The target was a SMODS-associated and fused to various effectors domain-containing protein from Dyadobacter, possibly a single domain of it: MGQPHYKIEYSIARKAYLFVSQGRHGCVDKVVTFQLIGNDIYNLAFGDWKRDDIEFDDLVVTDNGDMEMVLSTVIEITKMFLAANPDVYVYFTGSTAARTRLYQIIIGNISEIVVGQYDVWGELEGHWVPFEKNVNYEAFLVSKSL

The starting design was a 66-residue minibinder: SRFGGSDSDRERDFLKAVIEFLAGEIRENRERLENSSDDRERRILRLIIDGHAEVRAEYIELYRQQ

In silico complex, binder last:
């Protein structure tokens, strides 16, 4: 399912992407980065761009009331990254169990449109298994299917 | 081109945003590492911290070239 997403800015030579969330708190800049953590595995990190006037507060990731739109944009960014790097894996997890559960739900909701194009795994008790809906994983891996 | 080529101020702001974001990620993950007693989690966090630091260093060098 082609979900709407925000306009994405990126540097062709770099591993960083930017978009602007628009919602109840006005415009909030979001950054998504990929960094190599070994064996062709990249960690995905995303969060708010912290301007000098807000870097000290509790707005690590601002909920602007547009979570589905934000996550759809991160998904599109991940697809762009994997298209440019077809032989790698992207690792990600939530900062809390609740956020990791949210990611499980989101992946489950789009699973039919990613099957055949992407392989998704979840981590259970130190082991990677193929993703299944309604299972609480510790982390996720995604790659392009062969 | 996403940067428009001719607006060095926008490019410097983008690079600065990435550098500062990664500094925050490094700090947050170091705090998580200090509070973790799970050997697997600690190993992954160290790899993530090192990865963030490497990308941040690359972006600092790019920033200096502007």
């Amino acid at each position: 399912m082609g979900q709407p997403h925000y306009k994405i800015e990126y540097s062709i030579a770099r591993k960083a992407y930017l978009f602007v969330s628009q919602g109840r708190h006005g415009c909030v800049d979001k950054v998504v980065t990929f960094q190599l953590i070994g064996n062709d595995i990249y960690n995905l990190a995303f969060g708010d761009w912290k301007r000098d006037d807000i870097e000290f507060d509790d707005l690590v990731v601002t909920d602007n009331g547009d979570m589905e739109m934000v996550l759809s944009t991160v998904i599109e960014i991940t697809k762009m990254f994997l298209a440019a790097n077809p032989d790698v894996y992207v690792y990600f997890t939530g900062s809390t169990a609740a956020r990791t559960r949210l990611y499980q739900i989101i992946i489950g909701n789009i699973s039919e449109i990613v099957v055949g194009q992407y392989d998704v795994w979840g981590e259970l008790e130190g082991h990677w298994v193929p993703f299944e809906k309604n299972v609480n994983y510790e982390a996720f891996l995604v790659s392009k299917s062969l | 081109s996403r940067f428009g080529g001719s607006d060095s101020d926008r490019e410097r702001d983008f690079l600065k945003a990435v550098i500062e974001f990664l500094a925050g990620e490094i700090r947050e993950n170091r705090e998580r590492l200090e509070n973790s007693s799970d050997d697997r989690e600690r190993r992954i966090l160290r790899l993530i911290i090192d990865g963030h630091a490497e990308v941040r260093a690359e972006y600092i060098e790019l920033y200096r070239q502007q």

The site lay mostly on the target's strands. The binder's first helix rested against target A16, L18, V31, T33, A45 to G47 and the loop residue W49, while its second helix reached target K15, A16, Q35, I37, N43, Y91 and E123. Every structure and binding effect described here was computed, not measured.

The first design made the swap L47→Y in the second helix, where the leucine lay against target I37. The prediction read as a loss in affinity. No reliable pose emerged, perhaps because an aromatic ring was too bulky for this spot.

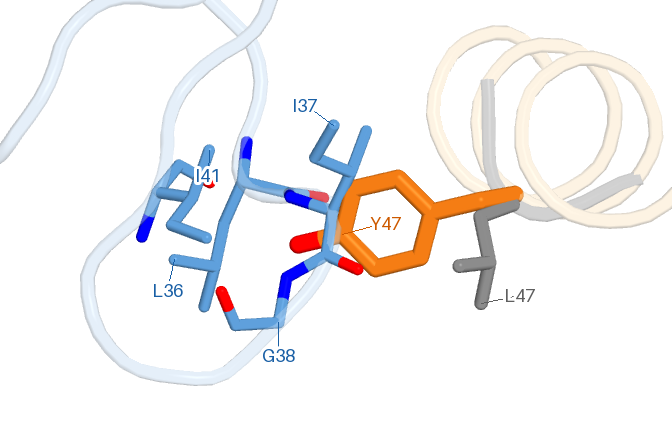
L47→Y overlaid on the earlier pose near target L36, I37, G38 and I41, with the old side chain gray, the new one orange and target residues blue. Dashes in these pictures mark polar contacts in a single prediction; a bond that most other predictions lack is treated as absent in the text.

R40→K changed an arginine that leaned on target E123 and formed a salt bridge with it. Predicted binding stayed put. Lysine kept the salt bridge, suggesting that either positive side chain could serve. The working design, the best so far, retained arginine.

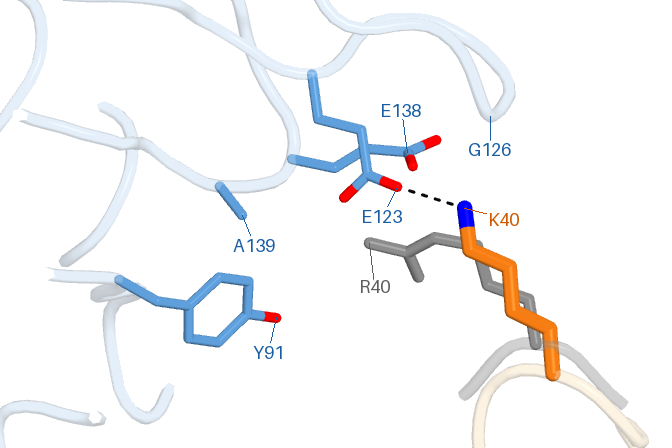
R40→K near target Y91, E123 and E138.

E25→L, R40→P and L47→W came together, replacing a glutamate that grazed target A45, the arginine paired with target E123 and the leucine against target I37. This binder was predicted to engage less tightly than the working design, and it had no dependable pose. Lost charge, proline in a helix and another large ring at 47 were all plausible causes.

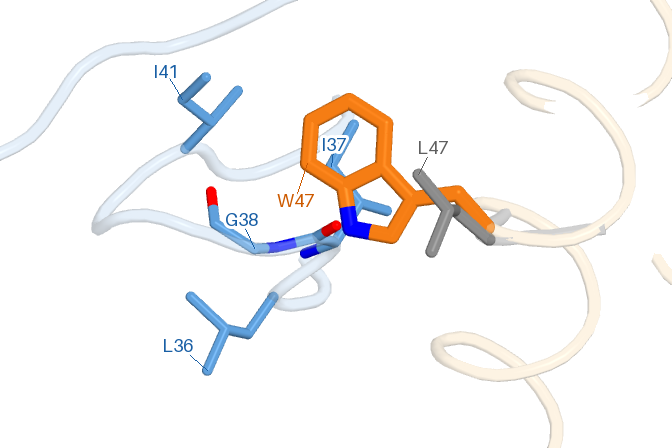
L47→W overlaid on the earlier pose near target L36, I37 and I41.

A17→V enlarged a first-helix alanine that touched target W49. The swap improved predicted binding and was carried forward. Valine reached target L18 as well as W49, probably filling more of the hydrophobic space between them. Elsewhere, binder E25 and E28 gained salt bridges to target R51, while binder F21 lost contact with target A45 and F46.

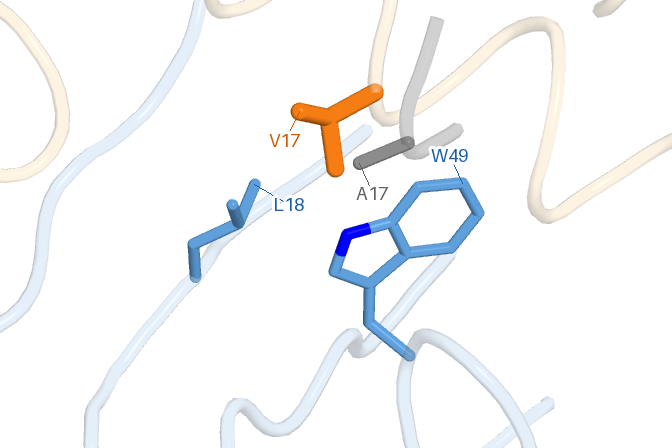
A17→V beside target L18 and W49.

F14→R replaced a first-helix ring that lay across target E9, Y10, S11, A16 and L18. It was predicted to be highly detrimental, and the model could not place the binder with confidence. A flexible, charged side chain was probably a poor substitute for a broad nonpolar face.

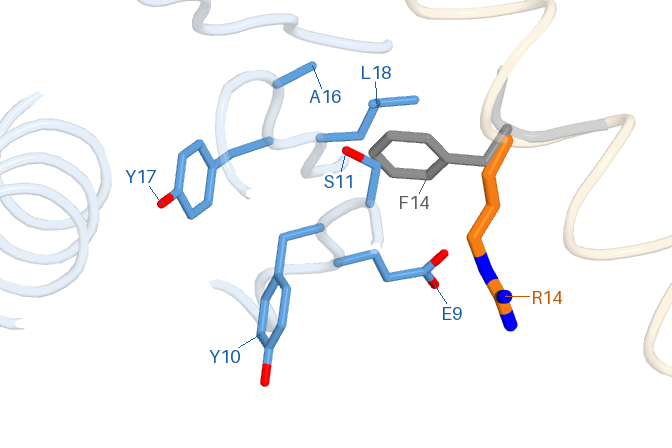
F14→R overlaid on the earlier pose near target E9, Y10, S11, A16 and L18.

The next design combined R2→N, E11→T and R40→F. Binder R2, in a loop, had a salt bridge with target D29, E11 brushed target S11 and I12, and R40 paired with target E123 and E138. The modelled result was a large loss in affinity, with no trustworthy pose. Removing the arginines' charge pairs may have hurt, though no swap was tested alone.

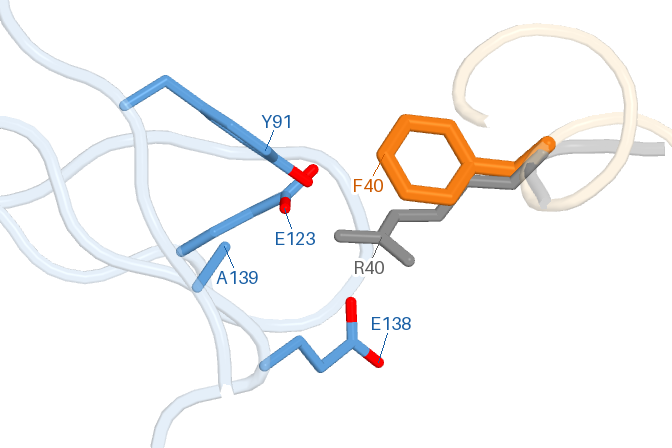
R40→F overlaid on the earlier pose near target Y91, E123 and E138.

V55→H changed a second-helix valine resting on target K15 and Q35. Predicted binding went up sharply, and this became the working design. Histidine kept those contacts, reached target T33, and hydrogen-bonded to target Q35 and the backbone of target F34. A ring able to satisfy polar groups along a strand likely suited this spot better than valine.

The pose also shifted. Binder F14 and L15 met target I12, and binder F21 regained target F46. The salt bridges to target R51 disappeared, as did the contact between binder L47 and target I37.

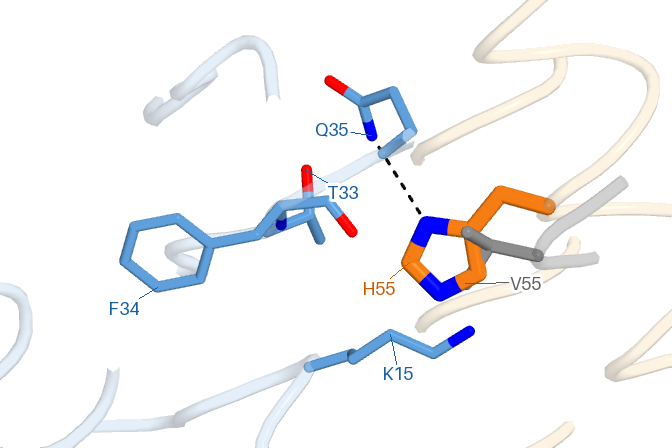
V55→H beside target K15, T33, F34 and Q35.

E58→Q neutralized a second-helix glutamate that formed a salt bridge with target K15. The resulting binder was expected to hold far less tightly than the working design, and its placement was uncertain. Since glutamine is nearly the same shape, the negative charge was probably what mattered.

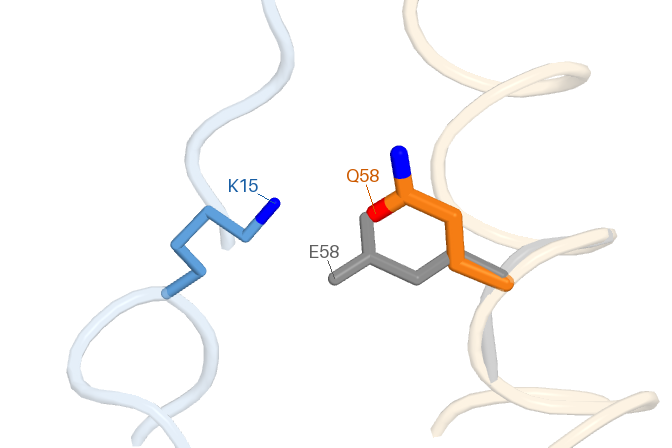
E58→Q overlaid on the earlier pose beside target K15.

E25→Q neutralized the first-helix glutamate that only skimmed target A45. This strengthened predicted binding and was kept. Glutamine's contact was just as light, although binder Y59 gained one with target A13. The contacts did not clearly explain the gain; shedding a charge no longer paired with target R51 may have helped.

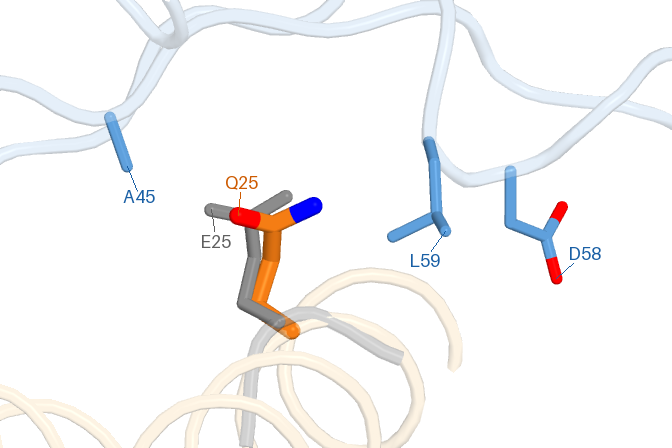
E25→Q near target A45, D58 and L59.

I44→Y replaced a second-helix isoleucine that sat against target Y91. The swap was computed to be detrimental to binding. Tyrosine still touched target Y91, so the contacts left the loss unexplained, though a compact side chain may simply have fitted better.

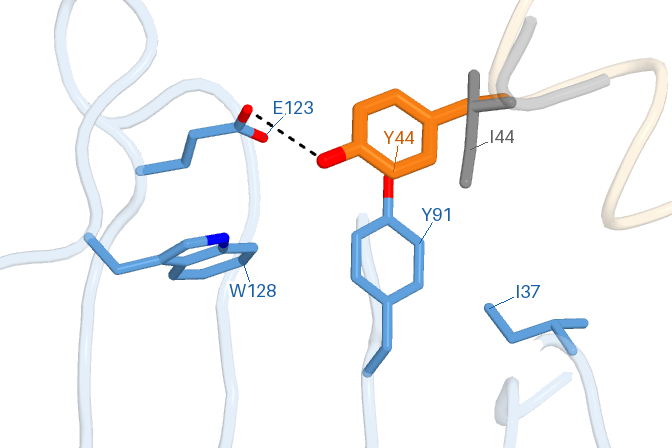
I44→Y near target I37, Y91, E123 and W128.

R32→Y changed a first-helix arginine in marginal contact with target S95. The calculation pointed to a large drop in affinity. Tyrosine made no lasting contact with the target, but losing so faint a touch hardly accounted for so large an effect.

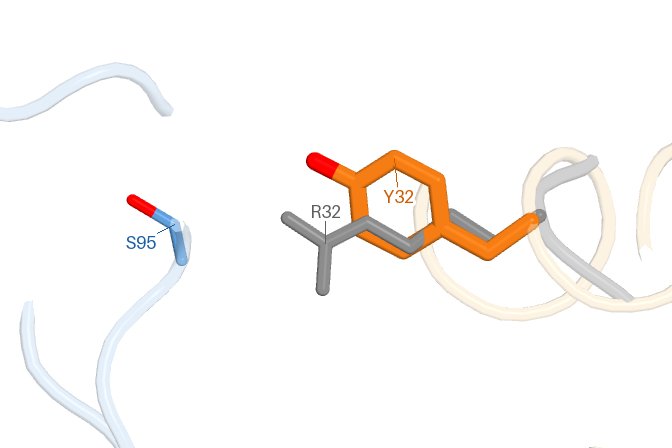
R32→Y near target S95.

H52→N shortened a second-helix residue that lay against target Q35. Predicted binding went down. Asparagine formed a hydrogen bond to target Q35 in place of that packing, and binder R2 settled against target D29. Covering the glutamine may have been worth more here than bonding to it.

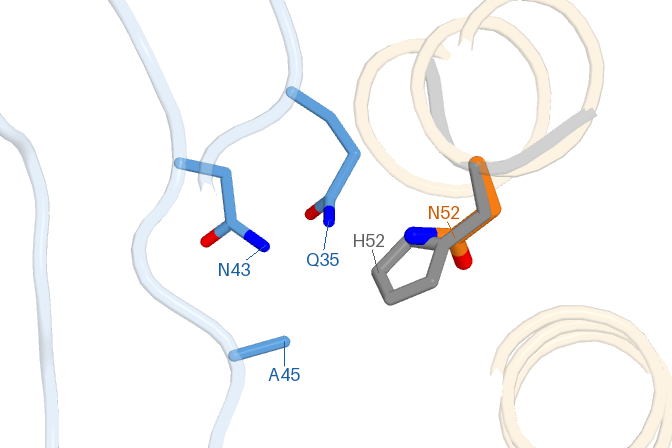
H52→N near target Q35, N43 and A45.

E20→D, H52→Q and E58→R were made together. Binder E20 had grazed target W49, H52 had covered target Q35, and E58 had paired with target K15. This binder was predicted to engage far less tightly than the working design and yielded no credible pose. Putting a positive charge beside the target's lysine was a likely cause, consistent with E58→Q, but the other swaps could have contributed.

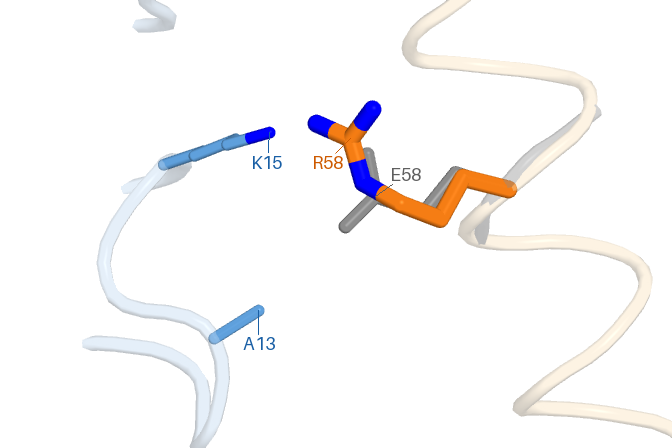
E58→R overlaid on the earlier pose near target A13 and K15.

Another design carried R2→F, F14→L and E20→Q. Binder R2 had paired with target D29, F14 had spread over target E9 to S11 and A16 to L18, and E20 had brushed target W49. Together the swaps weakened predicted binding. F2 only skimmed target E9 and Y10, L14 held just target Y10, Q20 had no persistent contact, and binder E11 lost target I12. The shrunken footprint at 14 fitted a need for the ring, although the lost salt bridge was also a candidate.

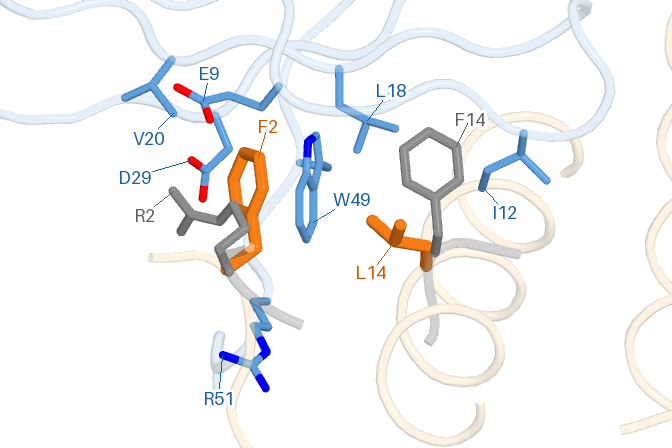
F14→L and R2→F near target E9, I12, L18 and D29.

E28→D shortened a first-helix glutamate that lightly touched target L59. The swap was predicted to be neutral and was not kept. Aspartate had no stable target contact, suggesting that this position contributed little.

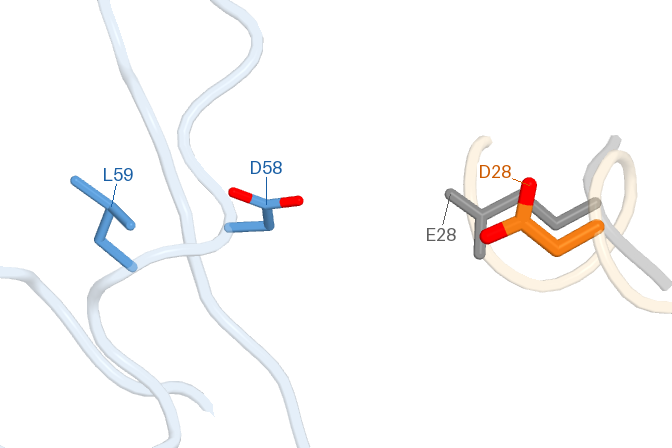
E28→D near target D58 and L59.

E41→R, D50→A and H52→L came together in the second helix. Neither E41 nor D50 had touched the target consistently, while H52 lay against target Q35. The prediction read as a gain in affinity, and all three were carried forward. R41 hydrogen-bonded to target Y91, L52 covered target Q35, and A50 remained out of contact. Binder Q25 closed onto target A45 and binder I48 reached target I37, while binder Y59 lost target A13. The new hydrogen bond and leucine's packing were plausible contributors, but the credit could not be divided.

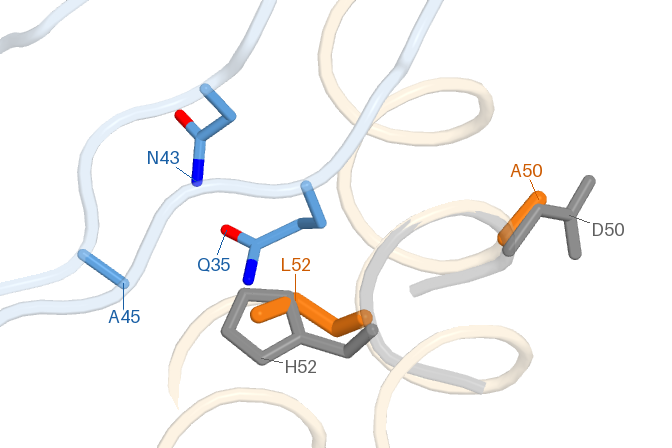
H52→L and D50→A, with target Q35, N43 and A45.

That design was the best overall, combining A17→V, E25→Q, E41→R, D50→A, H52→L and V55→H. It had a confidently modelled interface and was predicted to bind far better than the start.

Its sequence was: SRFGGSDSDRERDFLKVVIEFLAGQIRENRERLENSSDDRRRRILRLIIAGLAEHRAEYIELYRQQ

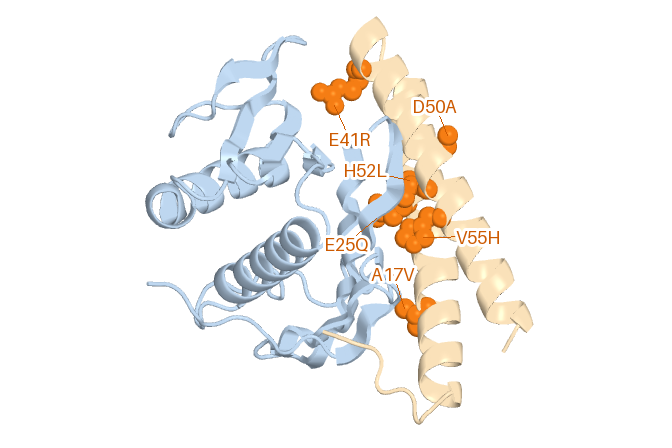
The whole final complex, with the target pale blue, the binder pale orange and side chains that differ from the start as orange spheres.

For this target, the predictions favored a nonpolar face on the binder's first helix. Phenylalanine at 14 spread over target Y10 to I12 and A16 to L18, and valine suited position 17 beside target W49. Binder F21, never swapped, covered target V31, T33 and A45 to G47. At 25, neutral glutamine was preferred to glutamate.

On the second helix, they favored histidine at 55 to hydrogen-bond with target F34 and Q35, and a negative charge at 58 for target K15. Aliphatic side chains at 44, 48 and 52 lay against target Y91, I37, N43 and Q35. Arginine at 41 and leucine at 52 were supported only as part of a group, and arginine and lysine served about equally at 40.

The predictions argued against losing the ring at 14 or the charge at 58, against tyrosine at 32, 44 or 47, and against asparagine at 52, even though it offered a hydrogen bond.